A minibinder at the sheet edge of a DsbA/DsbL protein

The surface covered by the binder consisted of the exposed edge of a β-sheet, a neighboring helix and the loops around them. It belonged to the thiol:disulfide interchange protein DsbA/DsbL from Comamonadaceae, and it offered backbone groups for hydrogen bonding, a nonpolar patch and a rim of charged side chains. All structures and effects described here were predicted, and none rests on a binding measurement.

Target sequence: EVVEFFAYSCVHCFNFEPMFDEWMKKQPASVKVRRMPVAFSPAFVPMPRLYFTLENMKLVERLHSKVFQAIPVDRQQLTTQPAITAWIEKQGGVDMARFNAFYNGAAAGLATKATQLQDAYKVEGTPSLGVAGRYYVNGQGPRTLVVADALIAEVRKG

Starting binder: MSEREDRIIRIFLRPLGARRYYLHVGSPEPLTERERRTIERLLRRLGLRFERVGRNEYIAEELQ

Here is the predicted structure of the unmutated complex.
Amino acid sequence: EVVEFFAYSCVHCFNFEPMFDEWMKKQPASVKVRRMPVAFSPAFVPMPRLYFTLENMKLVERLHSKVFQAIPVDRQQLTTQPAITAWIEKQGGVDMARFNAFYNGAAAGLATKATQLQDAYKVEGTPSLGVAGRYYVNGQGPRTLVVADALIAEVRKG
Amino acid sequence: MSEREDRIIRIFLRPLGARRYYLHVGSPEPLTERERRTIERLLRRLGLRFERVGRNEYIAEELQ
Repeated sequence: EVVEFFAYSCVHCFNFEPMFDEWMKKQPASVKVRRMPVAFSPAFVPMPRLYFTLENMKLVERLHSKVFQAIPVDRQQLTTQPAITAWIEKQGGVDMARFNAFYNGAAAGLATKATQLQDAYKVEGTPSLGVAGRYYVNGQGPRTLVVADALIAEVRKG
Repeated sequence: MSEREDRIIRIFLRPLGARRYYLHVGSPEPLTERERRTIERLLRRLGLRFERVGRNEYIAEELQ
């Protein structure tokens, strides 16, 4: 399993996203790849909850990059539930009753589990990768993914 | 048993130029022999020429 640790507030994560998405889609089915939102303080927890809600509603492909555009690039303050909810409604085509139910319900538990994984890898910054519970790679750009490929091969060897 | 449970090997890469990297393994303790061999195998798999410059530190360079 490969886990990408990211934050919607991180401009480096925005820049990394197209190459990570392409790399992720090229992985064989035997290599499980996941995105994992991080929060470095309680004030940022609304953003992990946003990600898990988008994932649950199958809106990641449509909206993930738009959130990155909105927050670190356009500098919109989407750091609170009311701001996030208003922004999502403005995008159109989103069942807001479903969004709010999941965001205020199950997304909280998923964000807690994401923080537990963040703590287990001792994540120091984003973007970064966790590999098979055995390796942590802090870095950005295409070199990070080349290292990930080598680590996947190393895990398969053993 | 070895020294505890298997620990996560923490790899930090920083560019030093277009083709050179500083690699640091973030651990309060020196790498075990097994971990060192694993890191050096990784660097060879990446096609990098490397030199160990500290207990947990390498300078690596892309081959021409």

The first strand of the 64-residue binder paired with the target's edge strand, I9 and I11 forming backbone hydrogen bonds with target R134, Y136 and N138. The binder's helix lay against the target helix bearing V146, V147, A150, L151 and E154. Every residue numbered above 100 belongs to the target. Each mutant was made from, and compared with, the best design up to that point, called the reference.

The first mutant combined I8V, I9L and R10N, and its predicted affinity was lower. In the binder's first strand, R10 had formed a salt bridge with target E124 and hydrogen bonds to the backbone of Y121 and K122. The shorter, neutral asparagine kept only a hydrogen bond to E124 and packing on Y136. V8, in the preceding loop, traded G133 for Y136, while L9 behaved like I9. Losing the arginine's reach and charge was a plausible cause, though the mutations were not separated.

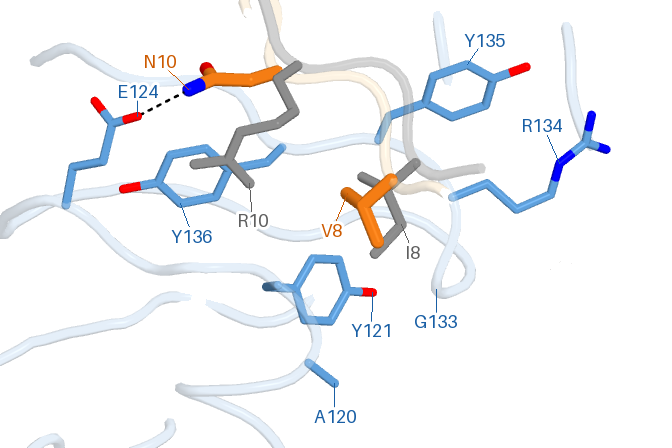
I8V and R10N near target Y121, E124, R134 and Y136, with old side chains in gray, new ones in orange and target residues in blue. These views use one predicted model apiece and draw its polar contacts as dashes; the description keeps to bonds found in a majority of the models.

L42I, in the binder's helix, left predicted affinity about the same. Leucine had rested on target A150 and L151, whereas isoleucine touched only L151. The patch seemed to accept either nonpolar isomer, and the starting design remained the reference.

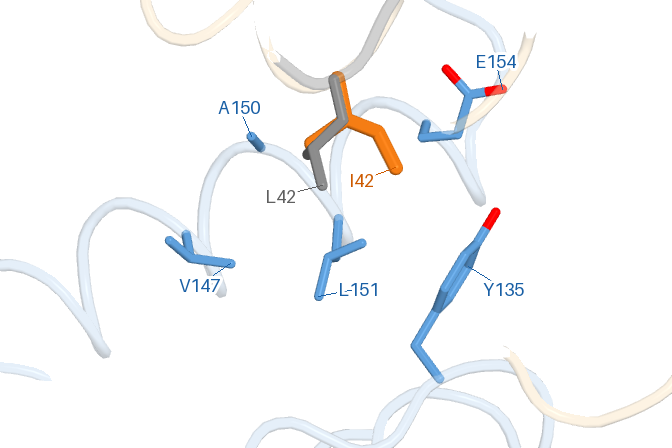
L42I beside target V147, A150 and L151.

With D6R, I9L and T38I together, predicted affinity rose. Loop position 6 had no lasting contact with the target before or after, and L9 preserved the strand pairing and the packing on Y135. In the helix, I38 kept threonine's contact with Y135 and also reached E154. A larger nonpolar side chain may have filled that space better, but no single mutation could be credited. This mutant became the reference.

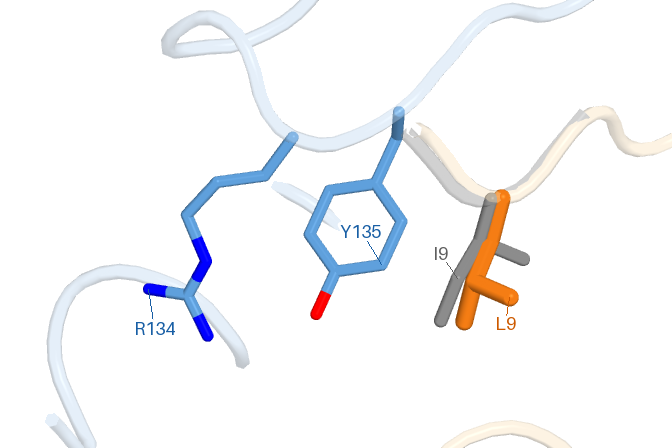
I9L beside target R134 and Y135.

Predicted affinity fell sharply with L9Q, R45A and L46F, and the binder could no longer be placed reliably on the target. In the reference, L9 had packed on Y135, R45 had formed a salt bridge with E154, and L46 had covered V146 and V147. A polar group in the strand, a lost charge or a bulky ring in the helix could each have been responsible.

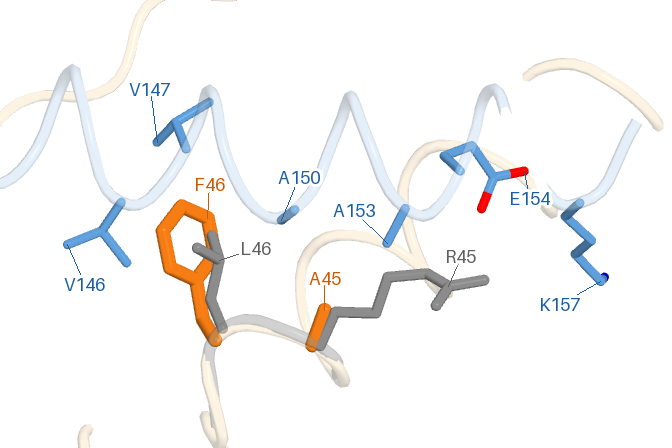
L46F and R45A, with the mutant laid onto the reference pose, near target V146, V147, A150 and E154.

The combination of E5Q, I8W and I11M also lowered predicted affinity greatly. E5 had only grazed target R134, and Q5 made no persistent contact. W8 gained A120 and a hydrogen bond to the G133 backbone, but gave up the packing that I8 had made on Y135 and Y136. M11 retained the strand pairing and L151, and added Y135. The contacts did not readily account for so large a loss, although the two compact isoleucines may have fitted more snugly than their replacements.

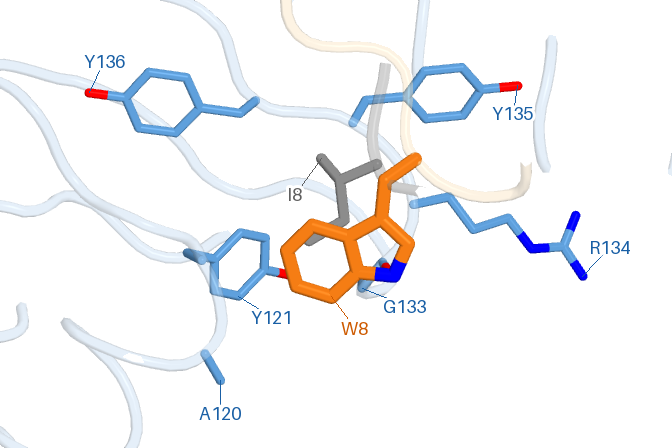
I8W among target A120, Y121, G133, R134, Y135 and Y136.

Three tyrosines, introduced as F12Y, R41Y and L46Y, gave a lower predicted affinity. In the strand, the hydroxyl of Y12 added a hydrogen bond to target E124. In the helix, however, Y41 lost the salt bridge to E154 and merely brushed A150 and K157, while Y46 exchanged V147 for R143. The new hydrogen bond apparently did not make up for the changes along the helix.

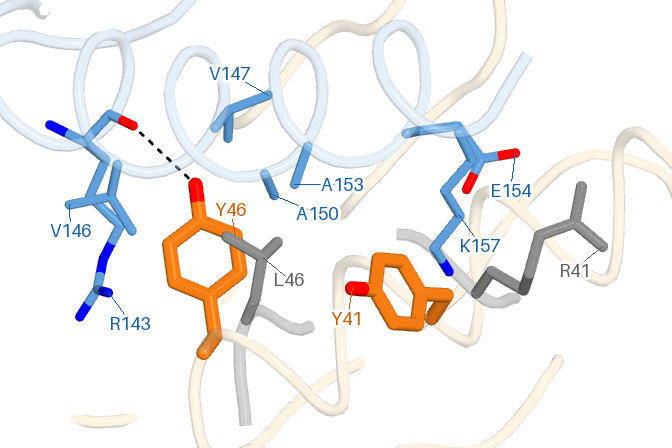
L46Y and R41Y facing target R143, V146, V147, E154 and K157.

For Y21V, in the binder's second strand, predicted affinity was higher. Tyrosine had packed against target R143, which valine scarcely reached, and binder I8 and I38 lost their respective contacts with G133 and Y135. These changes did not explain the gain. Valine favors β-strands and may have suited the binder's own fold. The mutation was carried into the new reference.

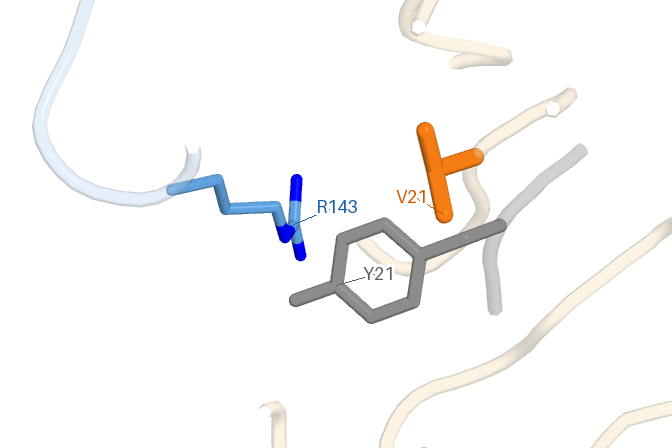
Y21V beside target R143.

L13S lowered predicted affinity. At the end of the first strand, leucine had made only glancing contact with target N138 and V147, and serine formed a hydrogen bond to N138 through its backbone. The contacts alone gave little reason for a loss, so the leucine's nonpolar bulk may have mattered more than they suggested.

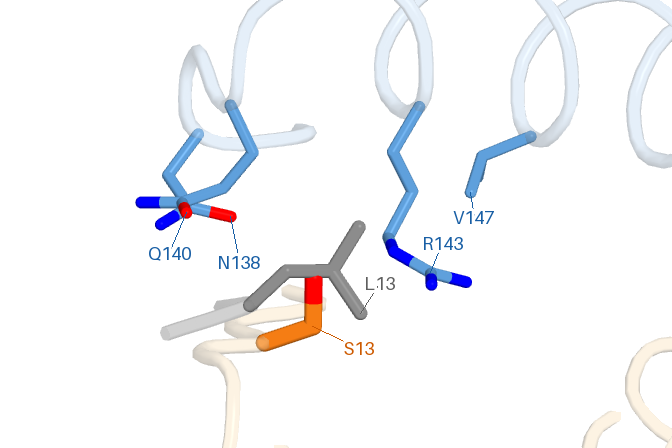
L13S near target N138, Q140, R143 and V147.

Predicted affinity also fell with I8A. From its loop, isoleucine had packed against target Y121, R134, Y135 and Y136, and alanine reached only R134. Because this mutation stood alone, it gave good grounds to infer that the position needed enough aliphatic surface to meet the tyrosines.

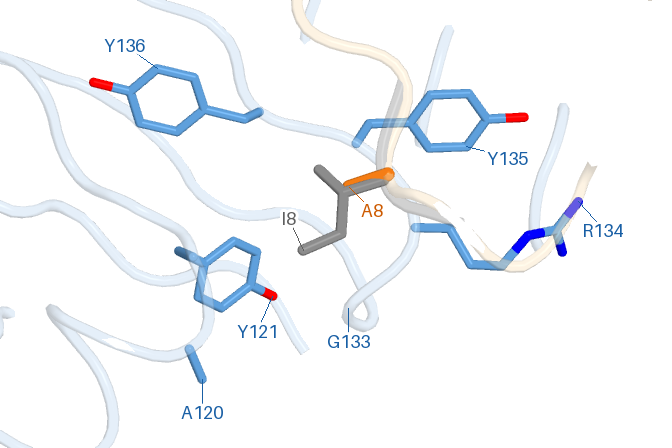
I8A among target Y121, R134, Y135 and Y136.

A mutant carrying R10K, L13N and R41Y had a far lower predicted affinity. Lysine kept the salt bridge to target E124 and the hydrogen bond to the K122 backbone, but lost the one to Y121; its single amino group cannot spread hydrogen bonds as arginine's guanidinium does. N13 hydrogen-bonded to N138, and Y41 swapped the E154 salt bridge for a hydrogen bond to K157. All three positions had been altered in earlier unfavorable mutants, and their shares in this loss could not be assigned.

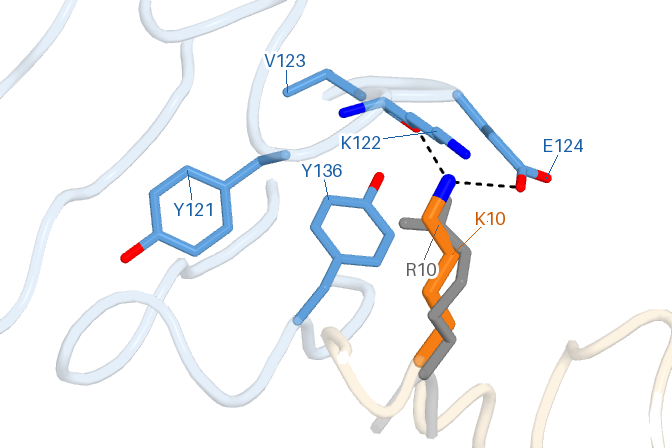
R10K near target Y121, K122, E124 and Y136.

When L31I, L42I and G54S were made together, predicted affinity rose. Position 31, in a loop, and position 54, in the third strand, had no regular contact with the target in either form. I42 kept V147 and L151 but left A150. Elsewhere, binder I11 gained packing on V137, L13 on Q140 and I38 on Y135. Since L42I alone had been neutral in the starting design, the benefit may have come from a small adjustment of the binder's fold. All three mutations passed into the reference.

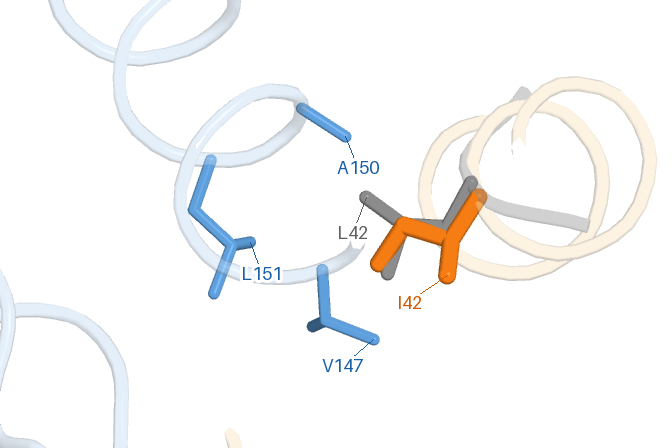
L42I next to target V147, A150 and L151.

Predicted affinity was lower for L13V. Valine still hydrogen-bonded to target N138 through its backbone, but lost leucine's packing on Q140. Binder R14 and A18 gained hydrogen bonds to N138 and R143, respectively, while I11 lost V137, I42 lost V147 and R45 lost V146. The shorter, β-branched side chain seemed to shift the interface at the expense of nonpolar packing.

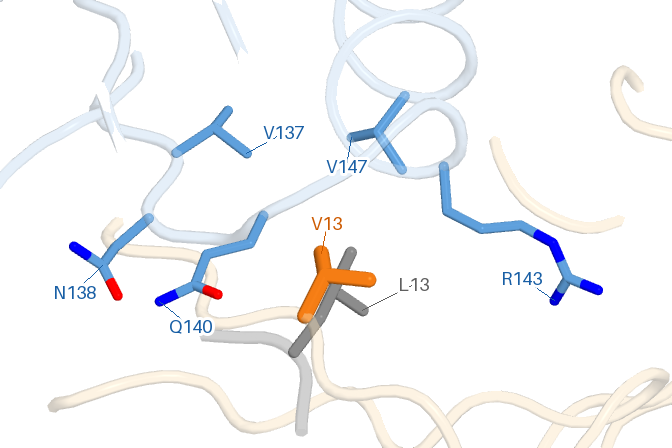
L13V near target V137, N138, Q140 and V147.

L13Y likewise reduced predicted affinity. Tyrosine left Q140 but packed on target G139, R143, T144 and V147 and hydrogen-bonded to T144, while binder I11 lost V137. This richer set of contacts did not explain the decline. With serine, valine and tyrosine each worse as single mutations, the position appeared to prefer the particular size and shape of leucine.

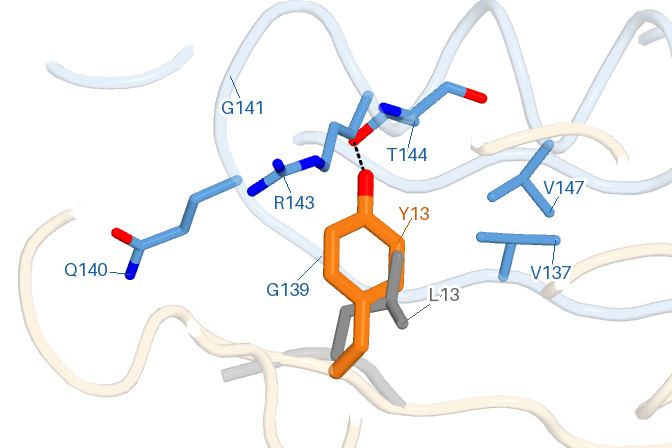
L13Y near target G139, Q140, R143, T144 and V147.

The single mutation I42T caused a large fall in predicted affinity. Threonine touched target A150 and L151 in place of V147 and L151. In the binder's strand, I11 lost L151, F12 lost Y136 and L13 lost its hydrogen bond to N138, although some contacts were gained elsewhere. Leucine and isoleucine had both served at position 42, so the likely fault was a smaller, hydroxyl-bearing side chain set against a nonpolar patch.

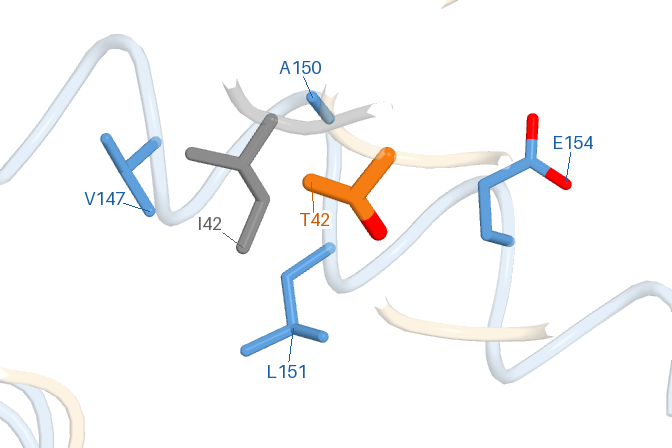
I42T facing target V147, A150, L151 and E154.

With I8D, R10E and I11N, predicted affinity dropped steeply. The binder adopted a different pose in which none of the three residues held a contact with the target. I8 had packed on the tyrosines, R10 had paired with E124, and I11 had joined the sheet while touching V137 and L151. The original pose would have placed polar groups on nonpolar surfaces and a negative charge beside E124, which probably disfavored it.

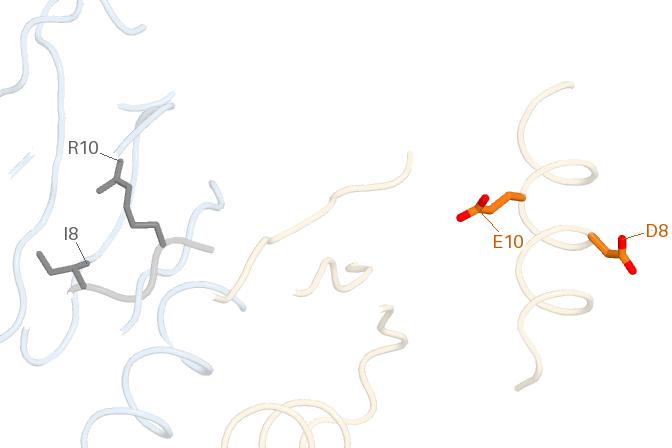
I8D and R10E, with the two binders superimposed and no target residue near enough to draw.

Predicted affinity was much lower for I11E, F12L and R34M as well. Again the pose changed, and all three positions were left without stable target contacts. F12 had packed on E124, Y136 and N138, while R34, in the helix, had sat near the like charge of R134. Burying a carboxylate against V137 and L151 seemed the most costly change, but I11E was not tested alone.

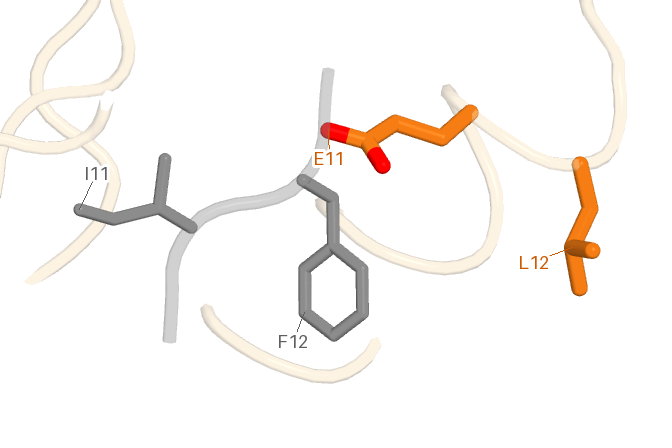
I11E and F12L, with the binders overlaid and no target residue within drawing range.

The best design overall was the reference established by L31I, L42I and G54S, which also carried D6R, I9L, T38I and Y21V. Its interface was modelled with confidence, and its predicted affinity was far higher than that of the starting binder.

Final binder: MSERERRILRIFLRPLGARRVYLHVGSPEPITERERRIIERILRRLGLRFERVSRNEYIAEELQ

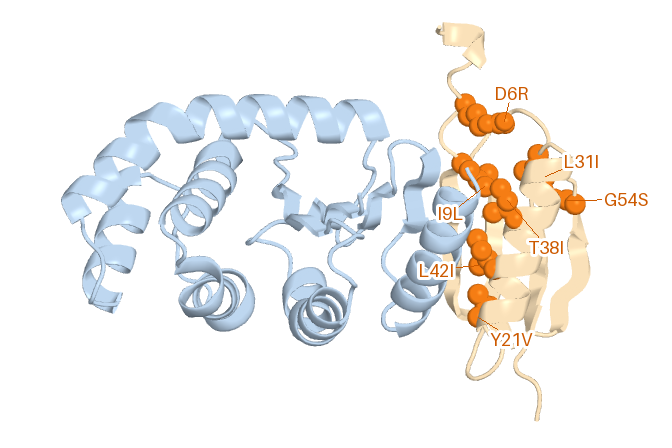
The final complex, with the target in pale blue, the binder in pale orange and side chains that differ from the start as orange spheres.

The predictions favored a binder that extended the target's sheet along R134 to N138 through positions 9 and 11, with aliphatic side chains at both. They favored isoleucine at 8 against the target's tyrosines, leucine at 13, and leucine or isoleucine at 42 over L151, the positions where single mutations gave the clearest evidence. Valine was preferred to tyrosine at 21. With less certainty, because the mutations came in groups, they favored arginine at 10 for E124 and the nearby backbone, arginine at 41 for E154, and the retention of F12, I38, R45 and L46. The changes to avoid were truncation at 8, polar or acidic groups on the nonpolar contacts, and bulkier aromatic rings at 8, 13 and 46. Added hydrogen bonds repeatedly failed to raise predicted affinity when they came at the cost of existing packing or a salt bridge.